The target is a site-specific recombinase of the phage integrase family, from Pseudomonadaceae, possibly a single domain of it.

Target sequence: MKRSEIKRRPLADTTLASLEPEATAYRELDGDGLYFRVKPNGTKSWELRYKKPDGKWSWHGLGGYSDLSGAMAREKAREAKRLVASGTDPVQHKVAQREAKEAASANTFAAAAEYWFQRKAQDGRAANTLRLMRGYLGNDVLPALGDKLLTEITRRDCADLQERIEARGALNTGDKIRVALRQIFSQAIARGLCENNPASELGAIAAPTPKAKQYPHLLEPELPAFLQALRRSTSLAGAMDGQPARCCALCRVD

Starting minibinder: GRREIERELARIIERLAARQAAGDDDASEDSDLRHLALRLFRELIERYPSRTSPEARRAFRRFYDAFMGEEAGDDSELLRLLRDAYRAFFQ

Backbone model:
């Protein structure tokens, strides 16, 4: 359908689907400042023509067609116009909302744990040890804490998590998780993401553990720098020939 | 016809000018009126190409780019460009 064949506004759903691209991008009015944009490649999207607080006219993108139907786009346009009427630039408001969401996502326990893992990999930790720690955090910690903001996690949350792990008899796993929690929060404090470490005193209530045999490749803090680089690029399977059965035995002390 | 389009464009210009002078700030109405003016100018070019000078085509392009472009001016600039296009078509 060509632009010259449009007979009514607001644009009918059949019109939106059938509007043909032209040599250059064009915008066709839906009504009340809402426009339907068609690019030469056939991409279709919704834009609001609005006046900024400084008196200059601008465009605000609302989303793509067909993800946004005509009805959905008209509702989004009404919302954006309410922001304009209140003196808010809807473009800046959308950017601010996205930045706040990204900041909140960066401030989750899951994000802090991932940062901690990346730092451990750079420090030359054995790849098999890191794989095991990812398993411990993924199985027990992230389901409970991962989506929480660092500032929302309490001493009680950490203690409840430790008690649950200890109740199933996984005392060595509980010790490793406790150390990881303390380190993750210490790094988060140093990064300015929170003010307190809710795991700092968790050792005071930890159940006593039997002394496990030390496995040098699990407890060895000093790896050559070239092994650190190798871990960044290799699968964990390549590191497992060191001693997977003994690492599994530590995990099975339940 | 062409005379009817001229009268309609004159009414649009008068209404936009009155709205600016009164301080009415209904951005949706102003946008819709300008879009209607663009449609009427496009109809003039398509239906009456021999009566459309190169100057009128350039004036239309300037108004179109200012209103539909990414870096749009304020209401005063848009009204000036709209008036320039009207004069170039109908002088």
């Amino acid at each position: 359908m060509k632009r010259s064949e449009i007979k009514r506004r607001p644009l009918a759903d059949t019109t939106l689907a059938s509007l043909e691209p032209e040599a250059t991008a064009y915008r066709e009015l839906d009504g009340d400042g809402l426009y339907f944009r068609v690019k030469p490649n056939g991409t279709k999207s919704w834009e609001l023509r609005y006046k900024k607080p400084d008196g200059k006219w601008s465009w605000h993108g609302l989303g793509g067609y067909s993800d946004l139907s005509g009805a959905m786009a008209r509702e989004k346009a009404r919302e954006a116009k309410r922001l304009v009427a209140s003196g808010t630039d809807p473009v800046q408001h959308k950017v601010a909302q996205r930045e706040a969401k990204e900041a909140a996502s960066a401030n989750t326990f899951a994000a802090a744990a991932e940062y901690w893992f990346q730092r451990k990999a750079q420090d030359g930790r054995a790849a098999n040890t890191l794989r095991l720690m990812r398993g411990y955090l993924g199985n027990d910690v992230l389901p409970a804490l991962g989506d929480k903001l660092l500032t929302e996690i309490t001493r009680r949350d950490c203690a409840d998590l430790q008690e649950r792990i200890e109740a199933r008899g996984a005392l060595n796993t509980g010790d490793k998780i406790r150390v990881a929690l303390r380190q993750i929060f210490s790094q988060a404090i140093a990064r300015g993401l929170c003010e307190n470490n809710p795991a700092s005193e968790l050792g005071a209530i930890a159940a006593p553990t039997p002394k496990a045999k030390q496995y040098p490749h699990l407890l060895e803090p000093e790896l050559p720098a070239f092994l650190q680089a190798l871990r960044r690029s290799t699968s964990l399977a390549g590191a497992m020939d060191g001693q997977p059965a003994r690492c599994c035995a530590l995990c099975r002390v339940d | 016809g062409r005379r009817e389009i001229e009268r309609e464009l004159a009414r649009i210009i008068e209404r936009l000018a009155a709205r600016q002078a009164a301080g009415d700030d209904d951005a949706s109405e102003d946008s819709d009126l300008r879009h209607l003016a663009l449609r009427l100018f496009r109809e003039l070019i398509e239906r009456y190409p021999s009566r459309t000078s190169p100057e009128a085509r350039r004036a239309f392009r300037r108004f179109y780019d200012a209103f539909m472009g990414e870096e749009a001016g304020d209401d005063s600039e848009l009204l000036r460009l709209l008036r320039d296009a009207y004069r170039a078509f109908f002088q």

All structures and binding effects described here were predicted by computer, not measured.

The first trial changed the binder's helix 2 with Arg34→Ala and His35→Leu, and was predicted to bind much more weakly. Arg34 had rested against target Trp57, and His35 against target Leu29 and Tyr35. The variant could not be placed reliably, perhaps because it gave up this packing, and the starting sequence remained the working design.

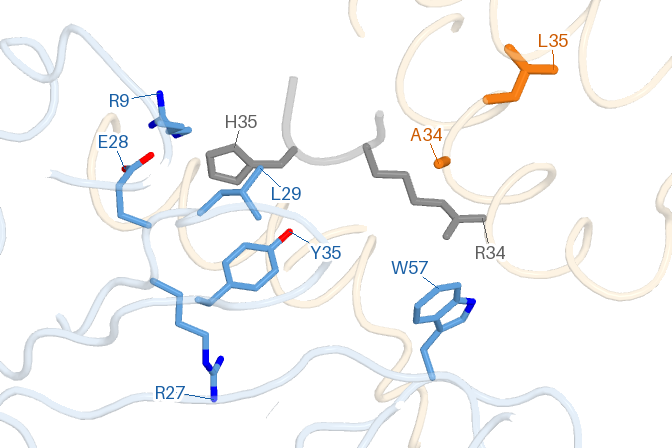
Arg34→Ala and His35→Leu are overlaid on the earlier pose near target Leu29, Tyr35 and Trp57, with old side chains gray, new ones orange and target residues blue. Each close-up shows one of several predicted models, with close polar atoms joined by dashes; the text follows the consensus of the predictions, so the two can differ.

Ser28→Gly and Glu29→Arg, also in helix 2, were together expected to enhance affinity and were carried forward. Ser28 had hydrogen-bonded to the backbone of target Asp32, which glycine only grazed. Arg29 brushed that same aspartate, whereas Glu29 had lacked a steady partner. A positive charge may suit this acidic spot, although neither change was tested alone.

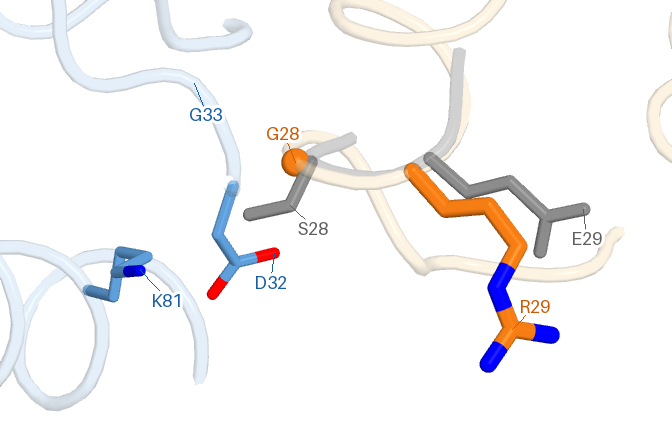
Ser28→Gly and Glu29→Arg are shown with target Asp32, Gly33 and Lys81.

Asp75→Gln, in helix 4, scored far below the working design. The aspartate had formed a salt bridge with target Lys51 and a hydrogen bond with target Trp57. Glutamine is longer and uncharged, so it cannot form that salt bridge, which may be why no dependable binding arrangement emerged.

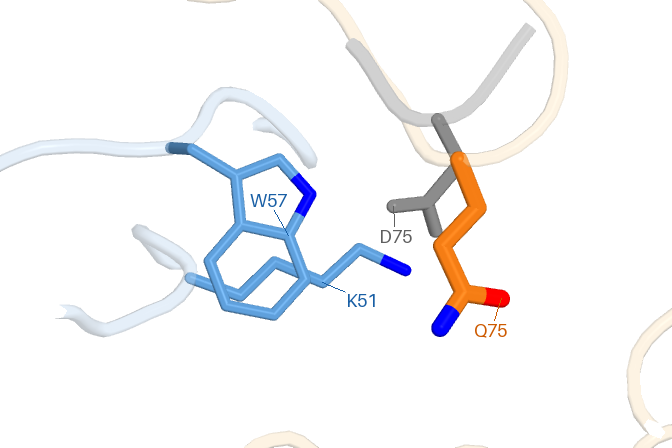
Asp75→Gln is shown with target Lys51 and Trp57.

The next trial paired Leu38→Tyr in helix 2 with Gly73→Ile in the loop before helix 4. It was predicted to bind more tightly and became the working design. As the binder shifted, Ile73 restored a backbone-to-backbone hydrogen bond with target Trp57 that Gly73 had made in the starting design. Tyr38 lightly touched target Arg3, where leucine had made no lasting contact. The pair may have seated the loop better, but their contributions could not be separated.

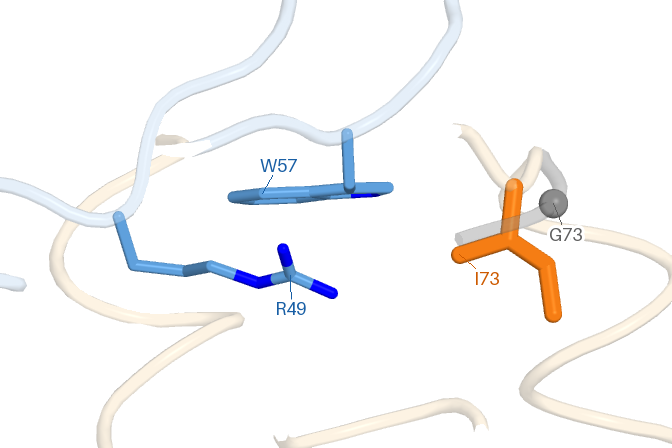
Gly73→Ile is shown with target Arg49 and Trp57, the old binder overlaid on the new pose.

Ala27→Val, in helix 2, was computed to be unfavorable. Alanine had lain against target Trp57, and valine kept that contact while also reaching target Tyr50. The added packing did not explain the result, though valine's branched side chain generally suits a helix less well.

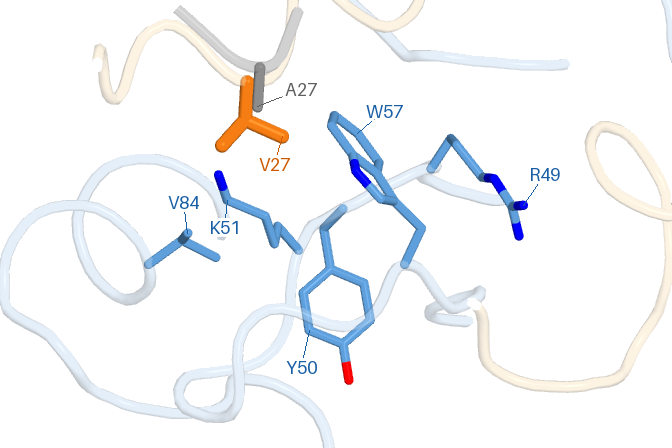
Ala27→Val is shown with target Tyr50, Lys51 and Trp57.

Gly28→Tyr scored above the working design and was kept. Where glycine had hardly met the target, the ring packed against target Asp32, Tyr50 and Lys81. The binder moved, bringing its Arg39 against target Arg9 and breaking a salt bridge between its Asp25 and target Lys51. The broad aromatic side chain probably covered surface that glycine had left bare, and may also have steadied helix 2.

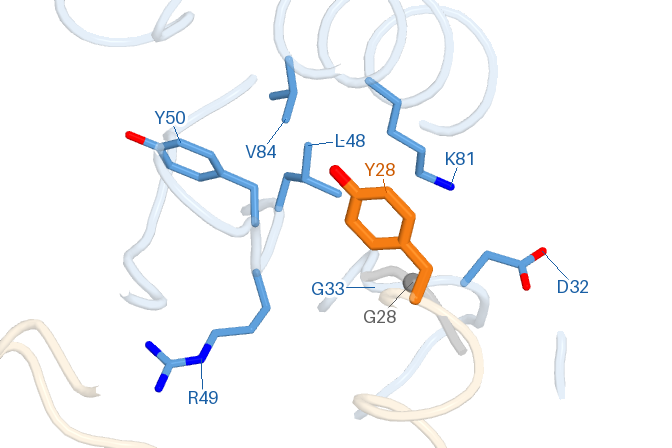
Gly28→Tyr is shown with target Asp32, Tyr50 and Lys81.

Ser31→Asp with Arg34→Phe, both in helix 2, was expected to reduce affinity. Ser31 had packed against target Trp57, and aspartate added contact with target Arg49 and a hydrogen bond to target Tyr35. Phe34 lost arginine's faint touch on target Trp57. Binder Asp32 and Met68 also lost contacts, so the larger residue at 31 may have disturbed its surroundings, though either change could have been responsible.

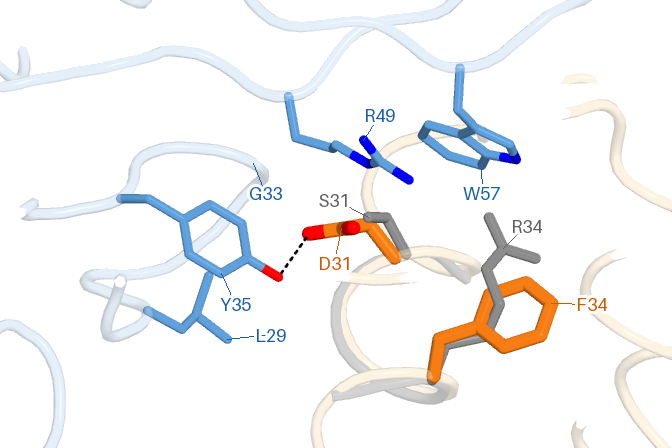
Ser31→Asp and Arg34→Phe are shown with target Tyr35, Arg49 and Trp57.

With Ala27→Leu in helix 2 and Ala66→Leu in helix 3, the design scored far lower. The alanines had sat against target Trp57 and at the edge of target Arg49, respectively. The variant's position was too uncertain to read contacts from, but either leucine may have been too bulky.

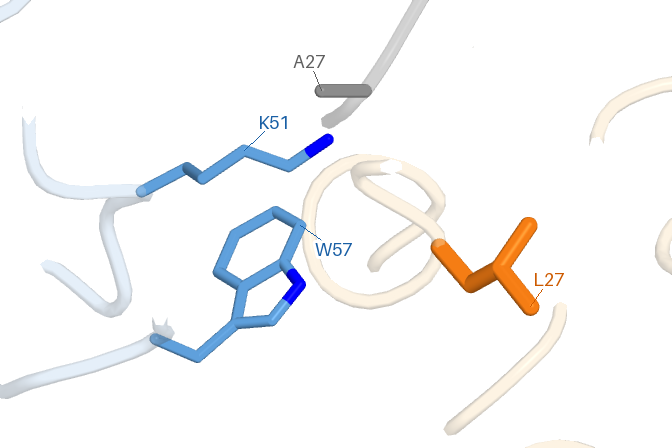
Ala27→Leu is overlaid on the earlier pose near target Lys51 and Trp57.

On its own, Ser31→Ile was predicted to bind far more weakly. Isoleucine kept serine's contact with target Trp57 and added target Gly33, Tyr35 and Arg49. However, binder Tyr28 came away from target Tyr50, and binder Arg39 from target Arg9. As with aspartate, gains at 31 came with losses elsewhere, suggesting room for only a small side chain.

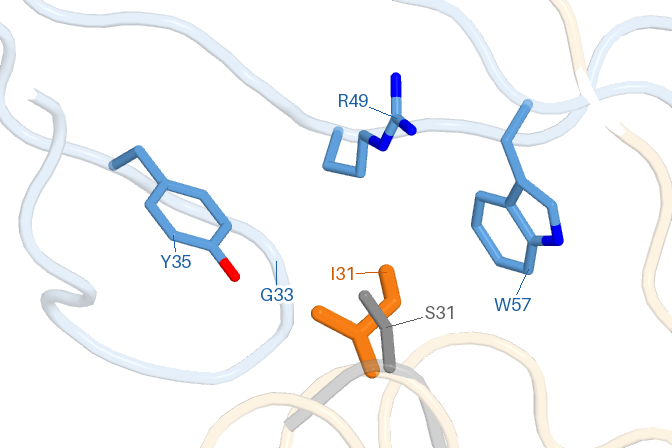
Ser31→Ile is shown with target Gly33, Tyr35, Arg49 and Trp57.

Tyr28→Asp, combined with Phe67→Met in helix 3, was computed to be strongly unfavorable, and no trustworthy complex was obtained. Aspartate removed the ring that had spanned target Asp32, Tyr50 and Lys81, and may have been repelled by target Asp32. Phe67 had hydrogen-bonded to target Arg49 through its backbone, which methionine could in principle also do, but the two effects were not separated.

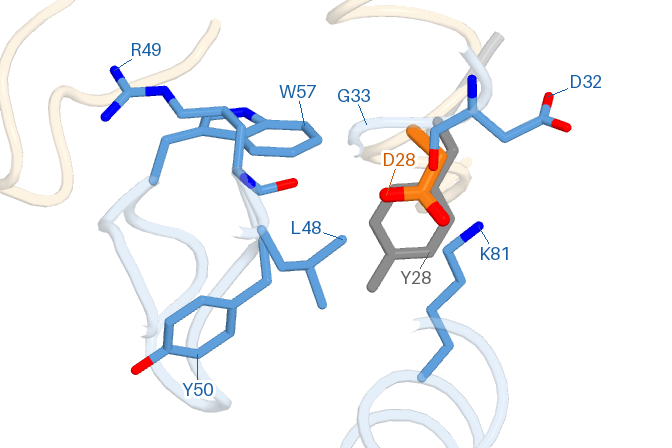
Tyr28→Asp is overlaid on the earlier pose near target Asp32, Tyr50 and Lys81.

Another trial joined Tyr28→Leu to Arg42→Tyr in helix 2 and fell far below the working design in the predictions. Of the ring's former partners, leucine reached only target Lys81. Arg42 had formed a salt bridge with target Glu28, despite lying near the positive target Arg3, while Tyr42 found no stable partner. Both losses plausibly contributed.

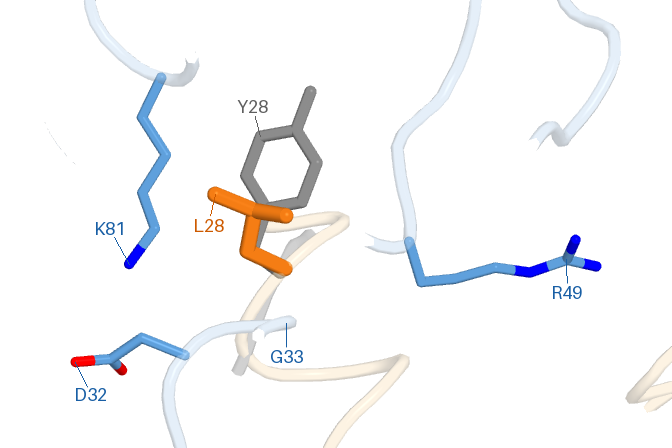
Tyr28→Leu is shown with target Asp32 and Lys81, the old binder overlaid on the new pose.

Affinity was expected to drop sharply with Asp32→Met and Arg42→Lys in helix 2. Binder Asp32 had packed against target Leu29 and hydrogen-bonded to the backbone of target Asp32 and Gly33. Methionine removed a like-charge pairing but lost those bonds, and the binder shifted. Lys42 kept arginine's charge without keeping its salt bridge, so polar geometry seemed to matter beyond charge alone.

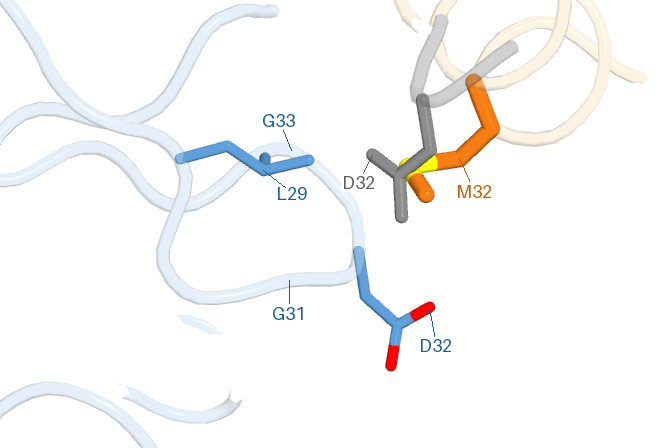
Asp32→Met is shown with target Leu29, Gly31, Asp32 and Gly33.

Met68→Arg in helix 3 and Glu70→Lys in the following loop were computed to be highly unfavorable, leaving the binder's placement unresolved. Met68 had nestled against target Arg27, Tyr35 and Trp59, and Glu70 had formed a salt bridge with that arginine. Two new positive charges there would probably repel it.

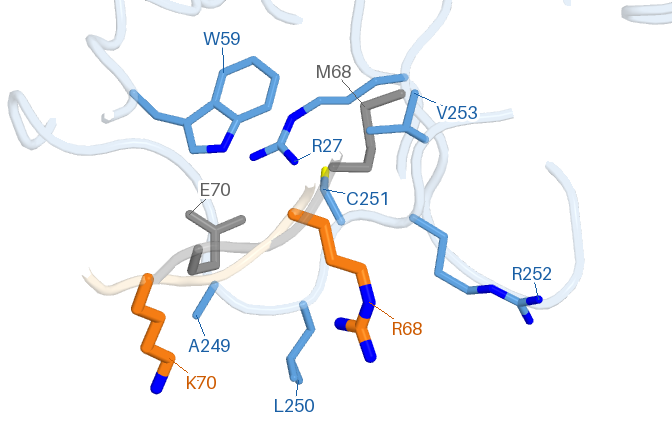
Met68→Arg and Glu70→Lys are shown with target residues including Arg27 and Trp59.

Arg42→His, together with Ala72→Tyr in the loop, was predicted to bind more weakly. Tyr72 extended alanine's contact with target Lys56 to target Lys52 and Ser58. His42 lost the salt bridge to target Glu28, and binder Arg39 took it over while ceasing to pack against target Arg9. That rearrangement may have outweighed the added packing, though neither change was isolated.

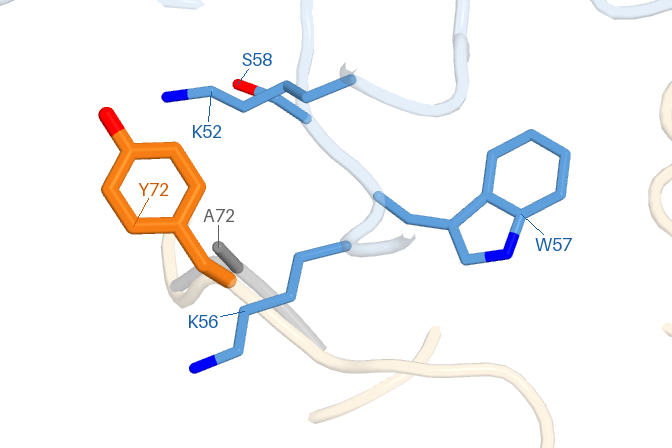
Ala72→Tyr is shown with target Lys52, Lys56, Trp57 and Ser58.

The best design overall was the one produced by Gly28→Tyr. It differed from the start by Ser28→Tyr, Glu29→Arg, Leu38→Tyr and Gly73→Ile, had a confidently modelled interface, and was predicted to bind much more tightly.

Final sequence: GRREIERELARIIERLAARQAAGDDDAYRDSDLRHLAYRLFRELIERYPSRTSPEARRAFRRFYDAFMGEEAIDDSELLRLLRDAYRAFFQ

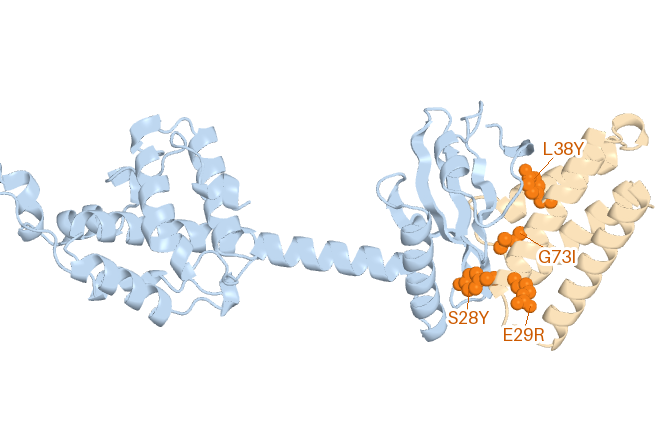
The whole final complex is shown with the target pale blue, the binder pale orange and side chains that differ from the start as orange spheres.

For this target, the predictions favor a binder that surrounds target Trp57 with small side chains at 27 and 31, a backbone hydrogen bond from 73, and an aspartate at 75 that also pairs with target Lys51. They favor tyrosine at 28, spanning target Asp32, Tyr50 and Lys81. These preferences at 27, 28, 31 and 75 have the clearest support, since each position was changed alone.

Paired changes suggest, less firmly, keeping binder Asp32 for its bonds to the target backbone, His35 against target Leu29 and Tyr35, Arg42 opposite target Glu28, and Met68 and Glu70 around target Arg27. Binder Arg29, Tyr38 and Ile73 arrived in favorable pairs, so their individual value is unknown. The predictions argue against extra bulk at 27 or 31, positive charge near target Arg27, and giving up established salt bridges or hydrogen bonds for more packing.